The starting design is a small three-helix binder set against a bacterial DUF3794 domain-containing protein. Everything said here about structure and binding comes from computer prediction, not measurement.

Target sequence: MKCEPKTPKEILGAEKVIFAFGSWPCFHDAEVISFSAERELPVRKGATTARLAVHVREYETVGEGTVDYDIKETKSVLIRFLFTGACDFEISDFNLQNVIDSIEISQVDADEPANLKVDIEPIWGFGGSLRCEVIEIESVEVLPIECV

Starting binder sequence: GVDMQYMTKGQLEIYIMDLYKNGLLKNKKIKELALDAIDIVKKRYKKLPDDQKDLSKIKEIVKNA

The binder's first helix lies along target Asp29, Arg57, Tyr59 and Tyr69 through Lys72, and the loop before it reaches target Leu96, Gln97 and Val99. The second helix meets target Asp29, Ile123 and Trp124, while the third touches target His28, Glu64 and Tyr69. Each trial swaps binder residues in the working design, the best so far, and is compared with it.

Q: What do E13F in helix 1 and Y45N in helix 2 do together?

A: Predicted binding is much weaker. Phe13 rests on target Ile71 as the glutamate did. Asn45 still touches target Ile123 but loses the tyrosine's hydrogen bond and packing with target Asp29. It may be too short, though neither swap is tested alone.

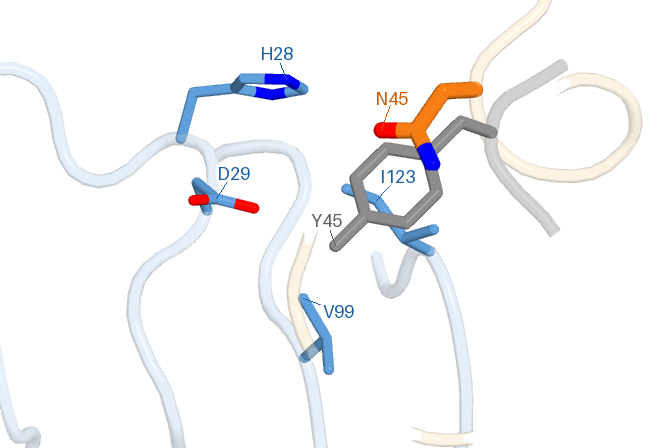
Y45N near target Asp29 and Ile123, with the old side chain gray, the new one orange and target residues blue. In every panel, a dashed line is a polar contact in that particular model; the discussion ignores those that don't recur across predictions.

Q: How does K21N, in helix 1, fare?

A: It is expected to reduce affinity. Binder Lys21 packs against target Asp70 and forms a salt bridge with it, whereas neutral asparagine offers only a hydrogen bond. The charge pairing probably helps, although contacts shift elsewhere too.

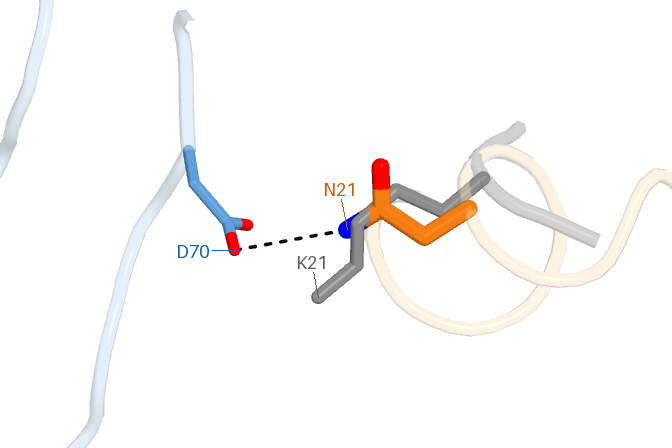
K21N beside target Asp70.

Q: What about G10M with M17I, both in helix 1?

A: The pair is predicted to bind worse. Met10 keeps the backbone hydrogen bond to target Asp29 and adds packing on target Tyr59, while Ile17 retains target Tyr69 and Ile71. Binder Lys9 loses its bond to target Asp29, and binder Lys47 its salt bridge to target Asp101, so the added bulk may disturb the fit.

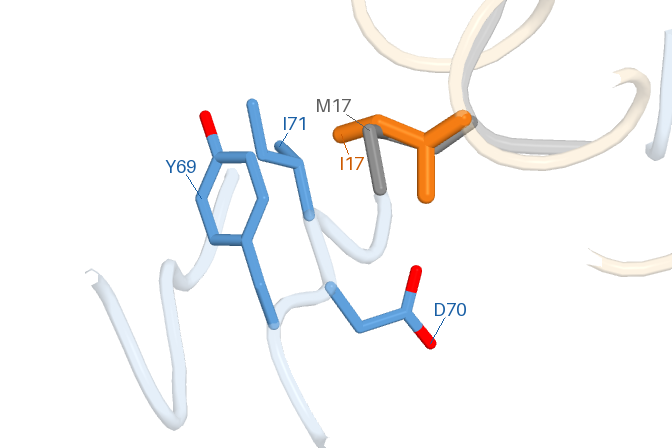
M17I with target Tyr69, Asp70 and Ile71.

Q: What follows from I14V, in helix 1?

A: Predicted affinity is higher, and the swap enters the working design. Valine keeps the isoleucine's contacts with target Tyr59, Ile71 and Lys72 and adds Glu73. The backbone of binder Gln11 also gains a hydrogen bond to target Tyr59, suggesting that the smaller side chain lets the helix settle more snugly.

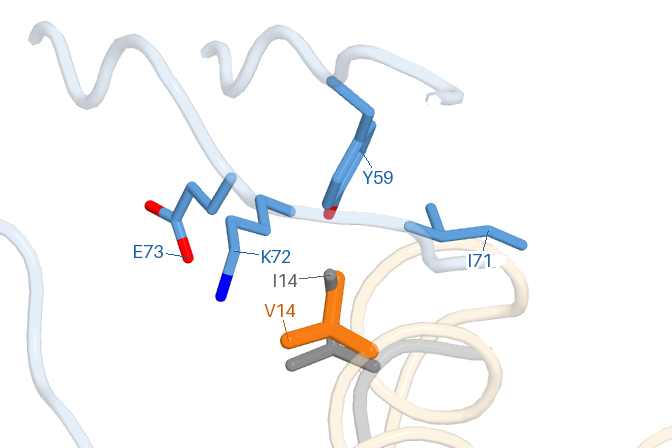
I14V among target Tyr59, Ile71, Lys72 and Glu73.

Q: What happens with G10S and V14A?

A: Predicted binding is essentially unchanged, so the working design stands. Ser10 adds a side-chain hydrogen bond to target Asp29 and packs on it and Tyr59. Ala14 no longer reaches target Lys72 or Glu73. Gain and loss may cancel.

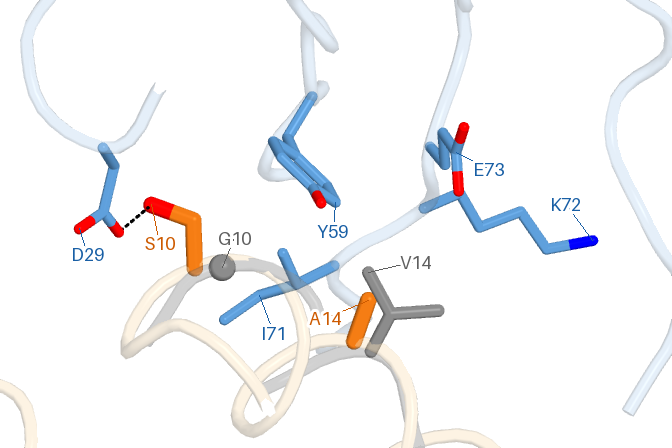
V14A and G10S with target Asp29, Tyr59 and Ile71 through Glu73.

Q: How do K9S and D18S, in helix 1, compare?

A: Predicted affinity is far lower. Ser9 hydrogen-bonds to target Asp29, which the lysine only grazes in this model. Ser18, however, largely gives up the aspartate's packing on target Val148, and binder Tyr15 loses that contact too. A looser hold on the target's tail may contribute.

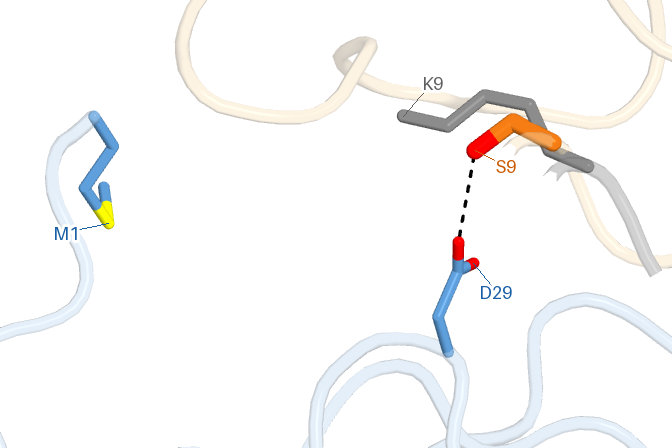
K9S near target Met1 and Asp29.

Q: What comes of Q5I and T8I in the leading loop?

A: They are expected to reduce affinity sharply. Gln5 only brushes target Gln97, and Ile5 finds no lasting partner. Thr8 hydrogen-bonds to target Asp29 and packs on Glu31 and Val99, whereas Ile8 only packs, on Asp29 and Val99. Binder Gly10 also loses its bond to that aspartate, which a bulkier hydrophobic neighbour may crowd.

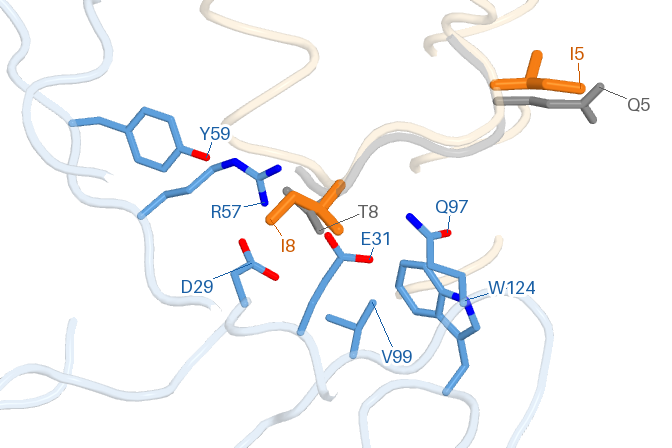
T8I and Q5I with target Asp29, Glu31, Gln97 and Val99.

Q: And R44E with Y45H, in helix 2?

A: This design is far inferior by the score. Glu44 touches target Trp124 as the arginine did, but with the opposite charge. His45 keeps target Ile123 yet lacks the tyrosine's hydrogen bond to target Asp29. That loss echoes Y45N, though the charge reversal could matter too.

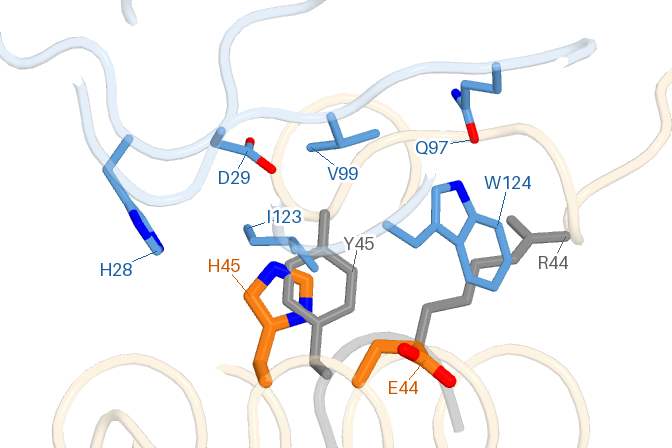
Y45H and R44E near target Asp29, Ile123 and Trp124.

Q: What does K57N do in helix 3?

A: Predicted binding is much weaker. Asparagine stays on target Tyr69 but trades the lysine's salt bridge with target Glu64 for a hydrogen bond to the backbone of target Gly65. A long, positive side chain seems to suit this spot.

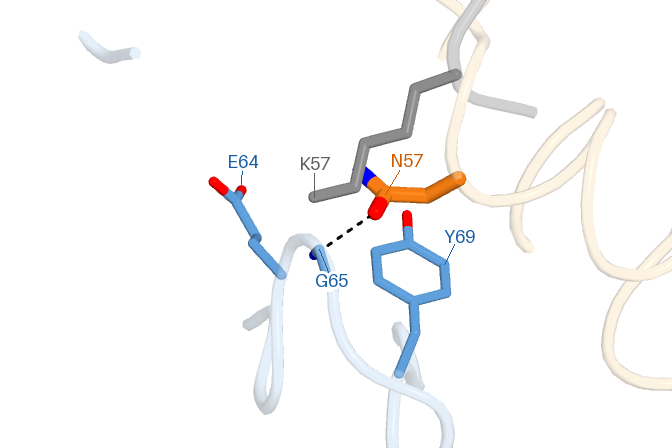
K57N with target Glu64, Gly65 and Tyr69.

Q: What about D18Q in helix 1 with L48Y in the loop after helix 2?

A: The pair is expected to enhance affinity, and both swaps are kept. Gln18 packs on target Val148 as the aspartate did. Where Leu48 touches only target Ile123, tyrosine also spans His28 and Asp101. Its broad ring may cover this patch better, but the credit cannot be divided.

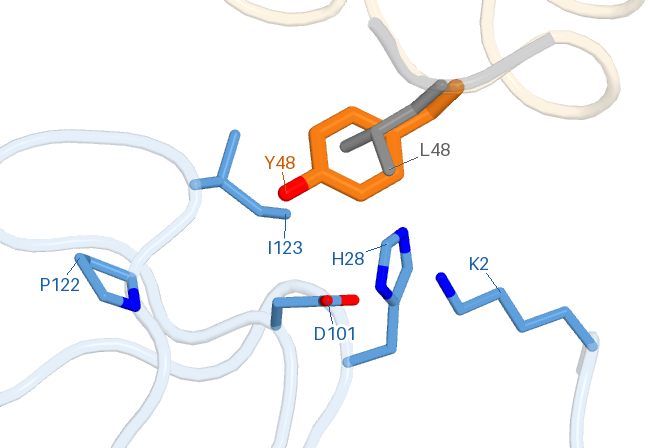
L48Y with target His28, Asp101 and Ile123.

Q: How do G10I and Q11E fare in helix 1?

A: Predicted affinity falls steeply. Ile10 adds packing on target Asp29 and Tyr59, but binder Thr8 and Lys9 lose their hydrogen bonds to that aspartate. Glu11 gains a salt bridge with target Arg57, yet sits near the like charge of target Glu31 and loses the backbone bond to Tyr59. Crowding and repulsion are both plausible causes.

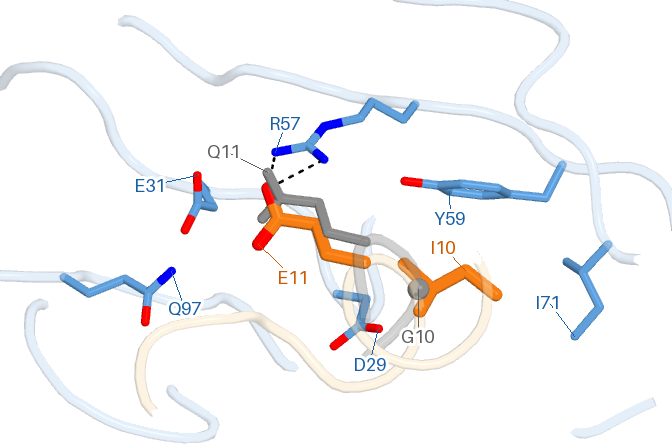
Q11E and G10I with target Asp29, Glu31, Arg57 and Tyr59.

Q: What does K9S do alone?

A: It is predicted to bind worse. Both residues bond to target Asp29 through the backbone, but with serine, binder Asp51 lies close to that same acid and binder Arg44 loses its bond to target Gln97. The lysine may help offset the local negative charge.

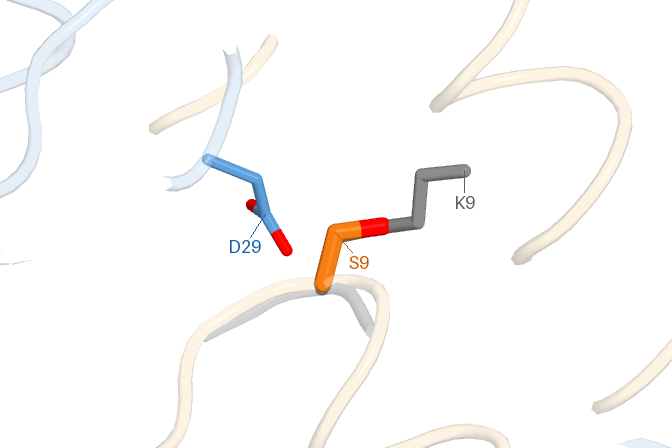
K9S beside target Asp29.

Q: What follows from R44K with D51M in helix 3?

A: Predicted binding is weaker. Lys44 keeps the hydrogen bond to target Gln97 but loses the arginine's packing on Trp124. Met51 replaces a hydrogen bond to target His28 with packing on His28 and Asp29, while binder Thr8 and Lys9 lose their bonds to Asp29. Either swap could be responsible.

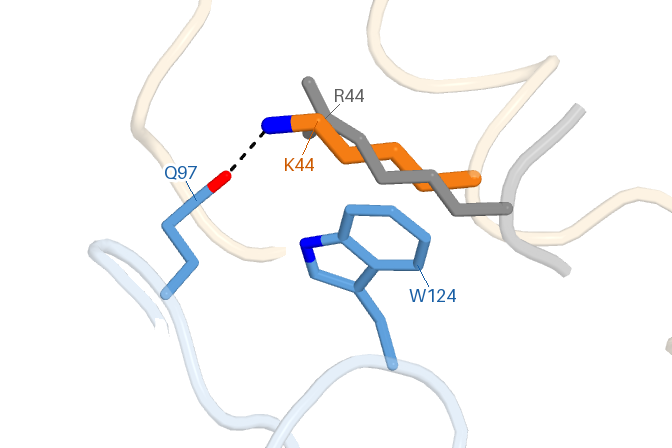
R44K with target Gln97 and Trp124.

Q: What about V14I with I61R in helix 3?

A: The result is inferior by the score. Ile14 loses the valine's contact with target Lys72, and Arg61 packs on target Tyr69 as the isoleucine did. This agrees with the earlier preference for valine, though the arginine may contribute.

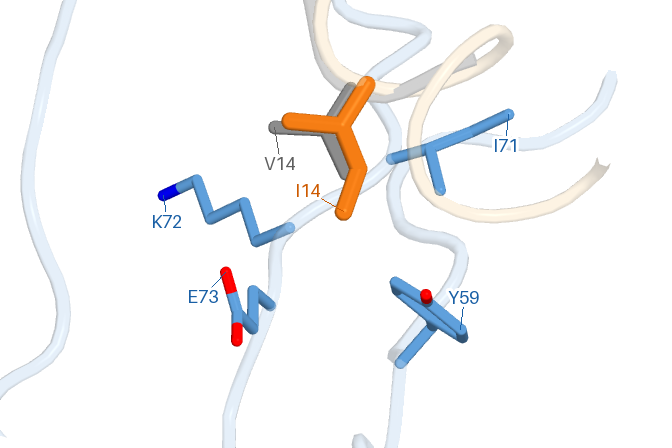
V14I among target Tyr59, Ile71, Lys72 and Glu73.

Q: How does I61L compare?

A: Predicted affinity is about the same, and Ile61 stays. Both side chains rest on target Tyr69, which apparently accepts either of these similarly sized hydrophobic shapes.

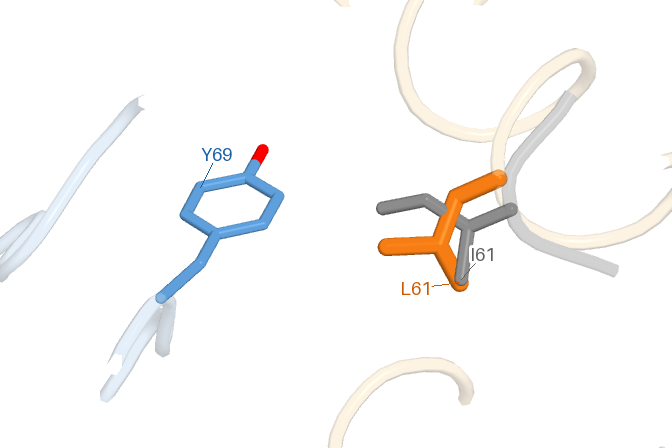
I61L beside target Tyr69.

Q: What do Y6L and T8P do in the leading loop?

A: Predicted binding is stronger, and both join the working design. Leu6 preserves the packing on target Leu96 and the backbone bond to Gln97. Pro8 stays on target Glu31 and Val99 but gives up the threonine's bond to Asp29. Farther away, binder Gln18 gains a hydrogen bond to the backbone of target Val148, and binder Tyr48 gains one to target Asp101. Proline may stiffen the loop helpfully, but its effect is not isolated.

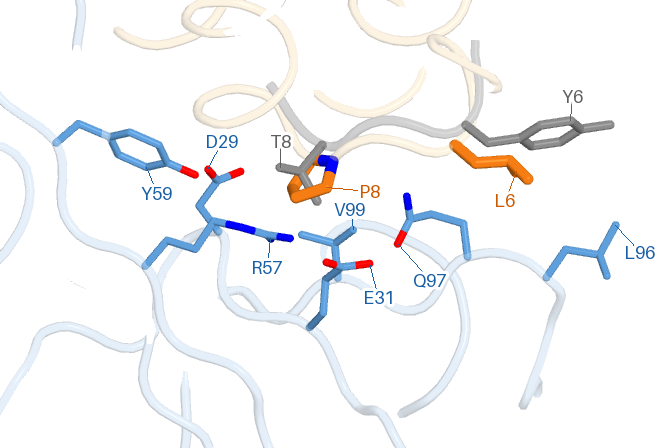
T8P and Y6L with target Glu31, Leu96, Gln97 and Val99.

Q: What happens with R44Y and I61F?

A: Predicted affinity is lower. The new rings keep the old partners, target Trp124 and Tyr69 respectively, but binder Lys57 stops packing on Tyr69. Phe61 may displace it, and losing the arginine's charge may also matter.

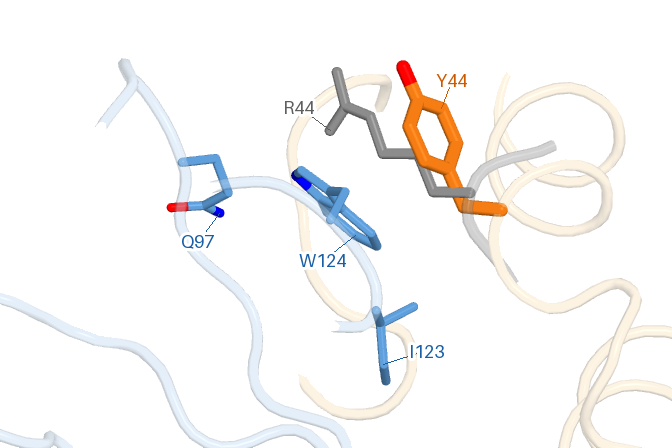
R44Y near target Gln97, Ile123 and Trp124.

Q: How do G10R and D51T fare?

A: They are predicted to bind much worse. Arg10 keeps the backbone bond to target Asp29, packs on Tyr59 and hydrogen-bonds to Thr61. Thr51 loses the aspartate's bond to target His28 and finds no replacement, and binder Leu6 leaves target Leu96. These losses may outweigh the new contacts.

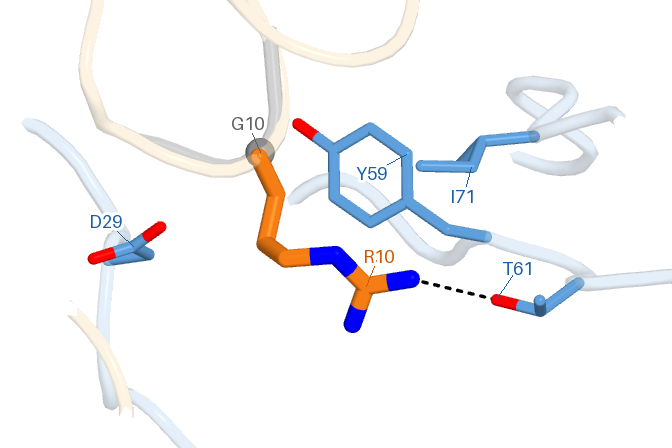
G10R with target Asp29, Tyr59 and Thr61.

The best design overall carries Y6L, T8P, I14V, D18Q and L48Y. Its interface is modelled with confidence, and its predicted binding is far stronger than the starting design's.

Final binder sequence: GVDMQLMPKGQLEVYIMQLYKNGLLKNKKIKELALDAIDIVKKRYKKYPDDQKDLSKIKEIVKNA

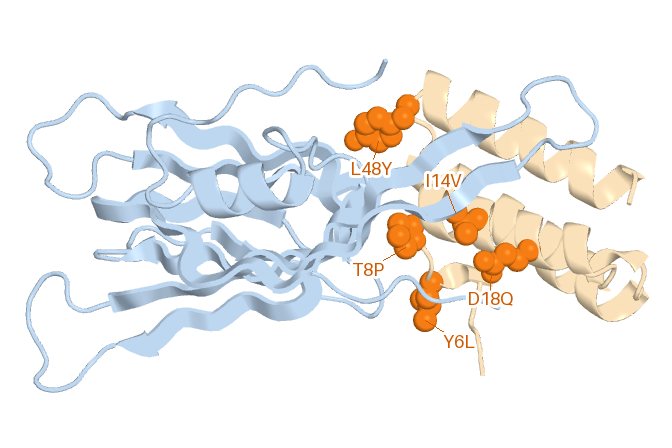
The final complex, with the target pale blue, the binder pale orange and side chains that differ from the start as orange spheres.

The predictions favor a binder that surrounds target Asp29 with hydrogen bonds, from the backbone of Lys9 and a small residue at position 10, and from the side chain of Tyr45. They favor positive charge at binder positions 9, 21 and 57, near target Asp29, Asp70 and Glu64. Compact hydrophobic residues suit binder position 14, with valine against target Tyr59 and Ile71, and position 61, with isoleucine or leucine on target Tyr69.

Evidence from paired swaps also supports binder Leu6 and Pro8 on target Leu96 and Val99, Gln18 on target Val148, Arg44 on target Trp124, Tyr48 across target His28, Asp101 and Ile123, and Asp51 bonded to target His28. The predictions argue against neutralizing those three lysines and, less directly, against bulk at binder position 10, an acid at 11 or a shorter side chain at 45.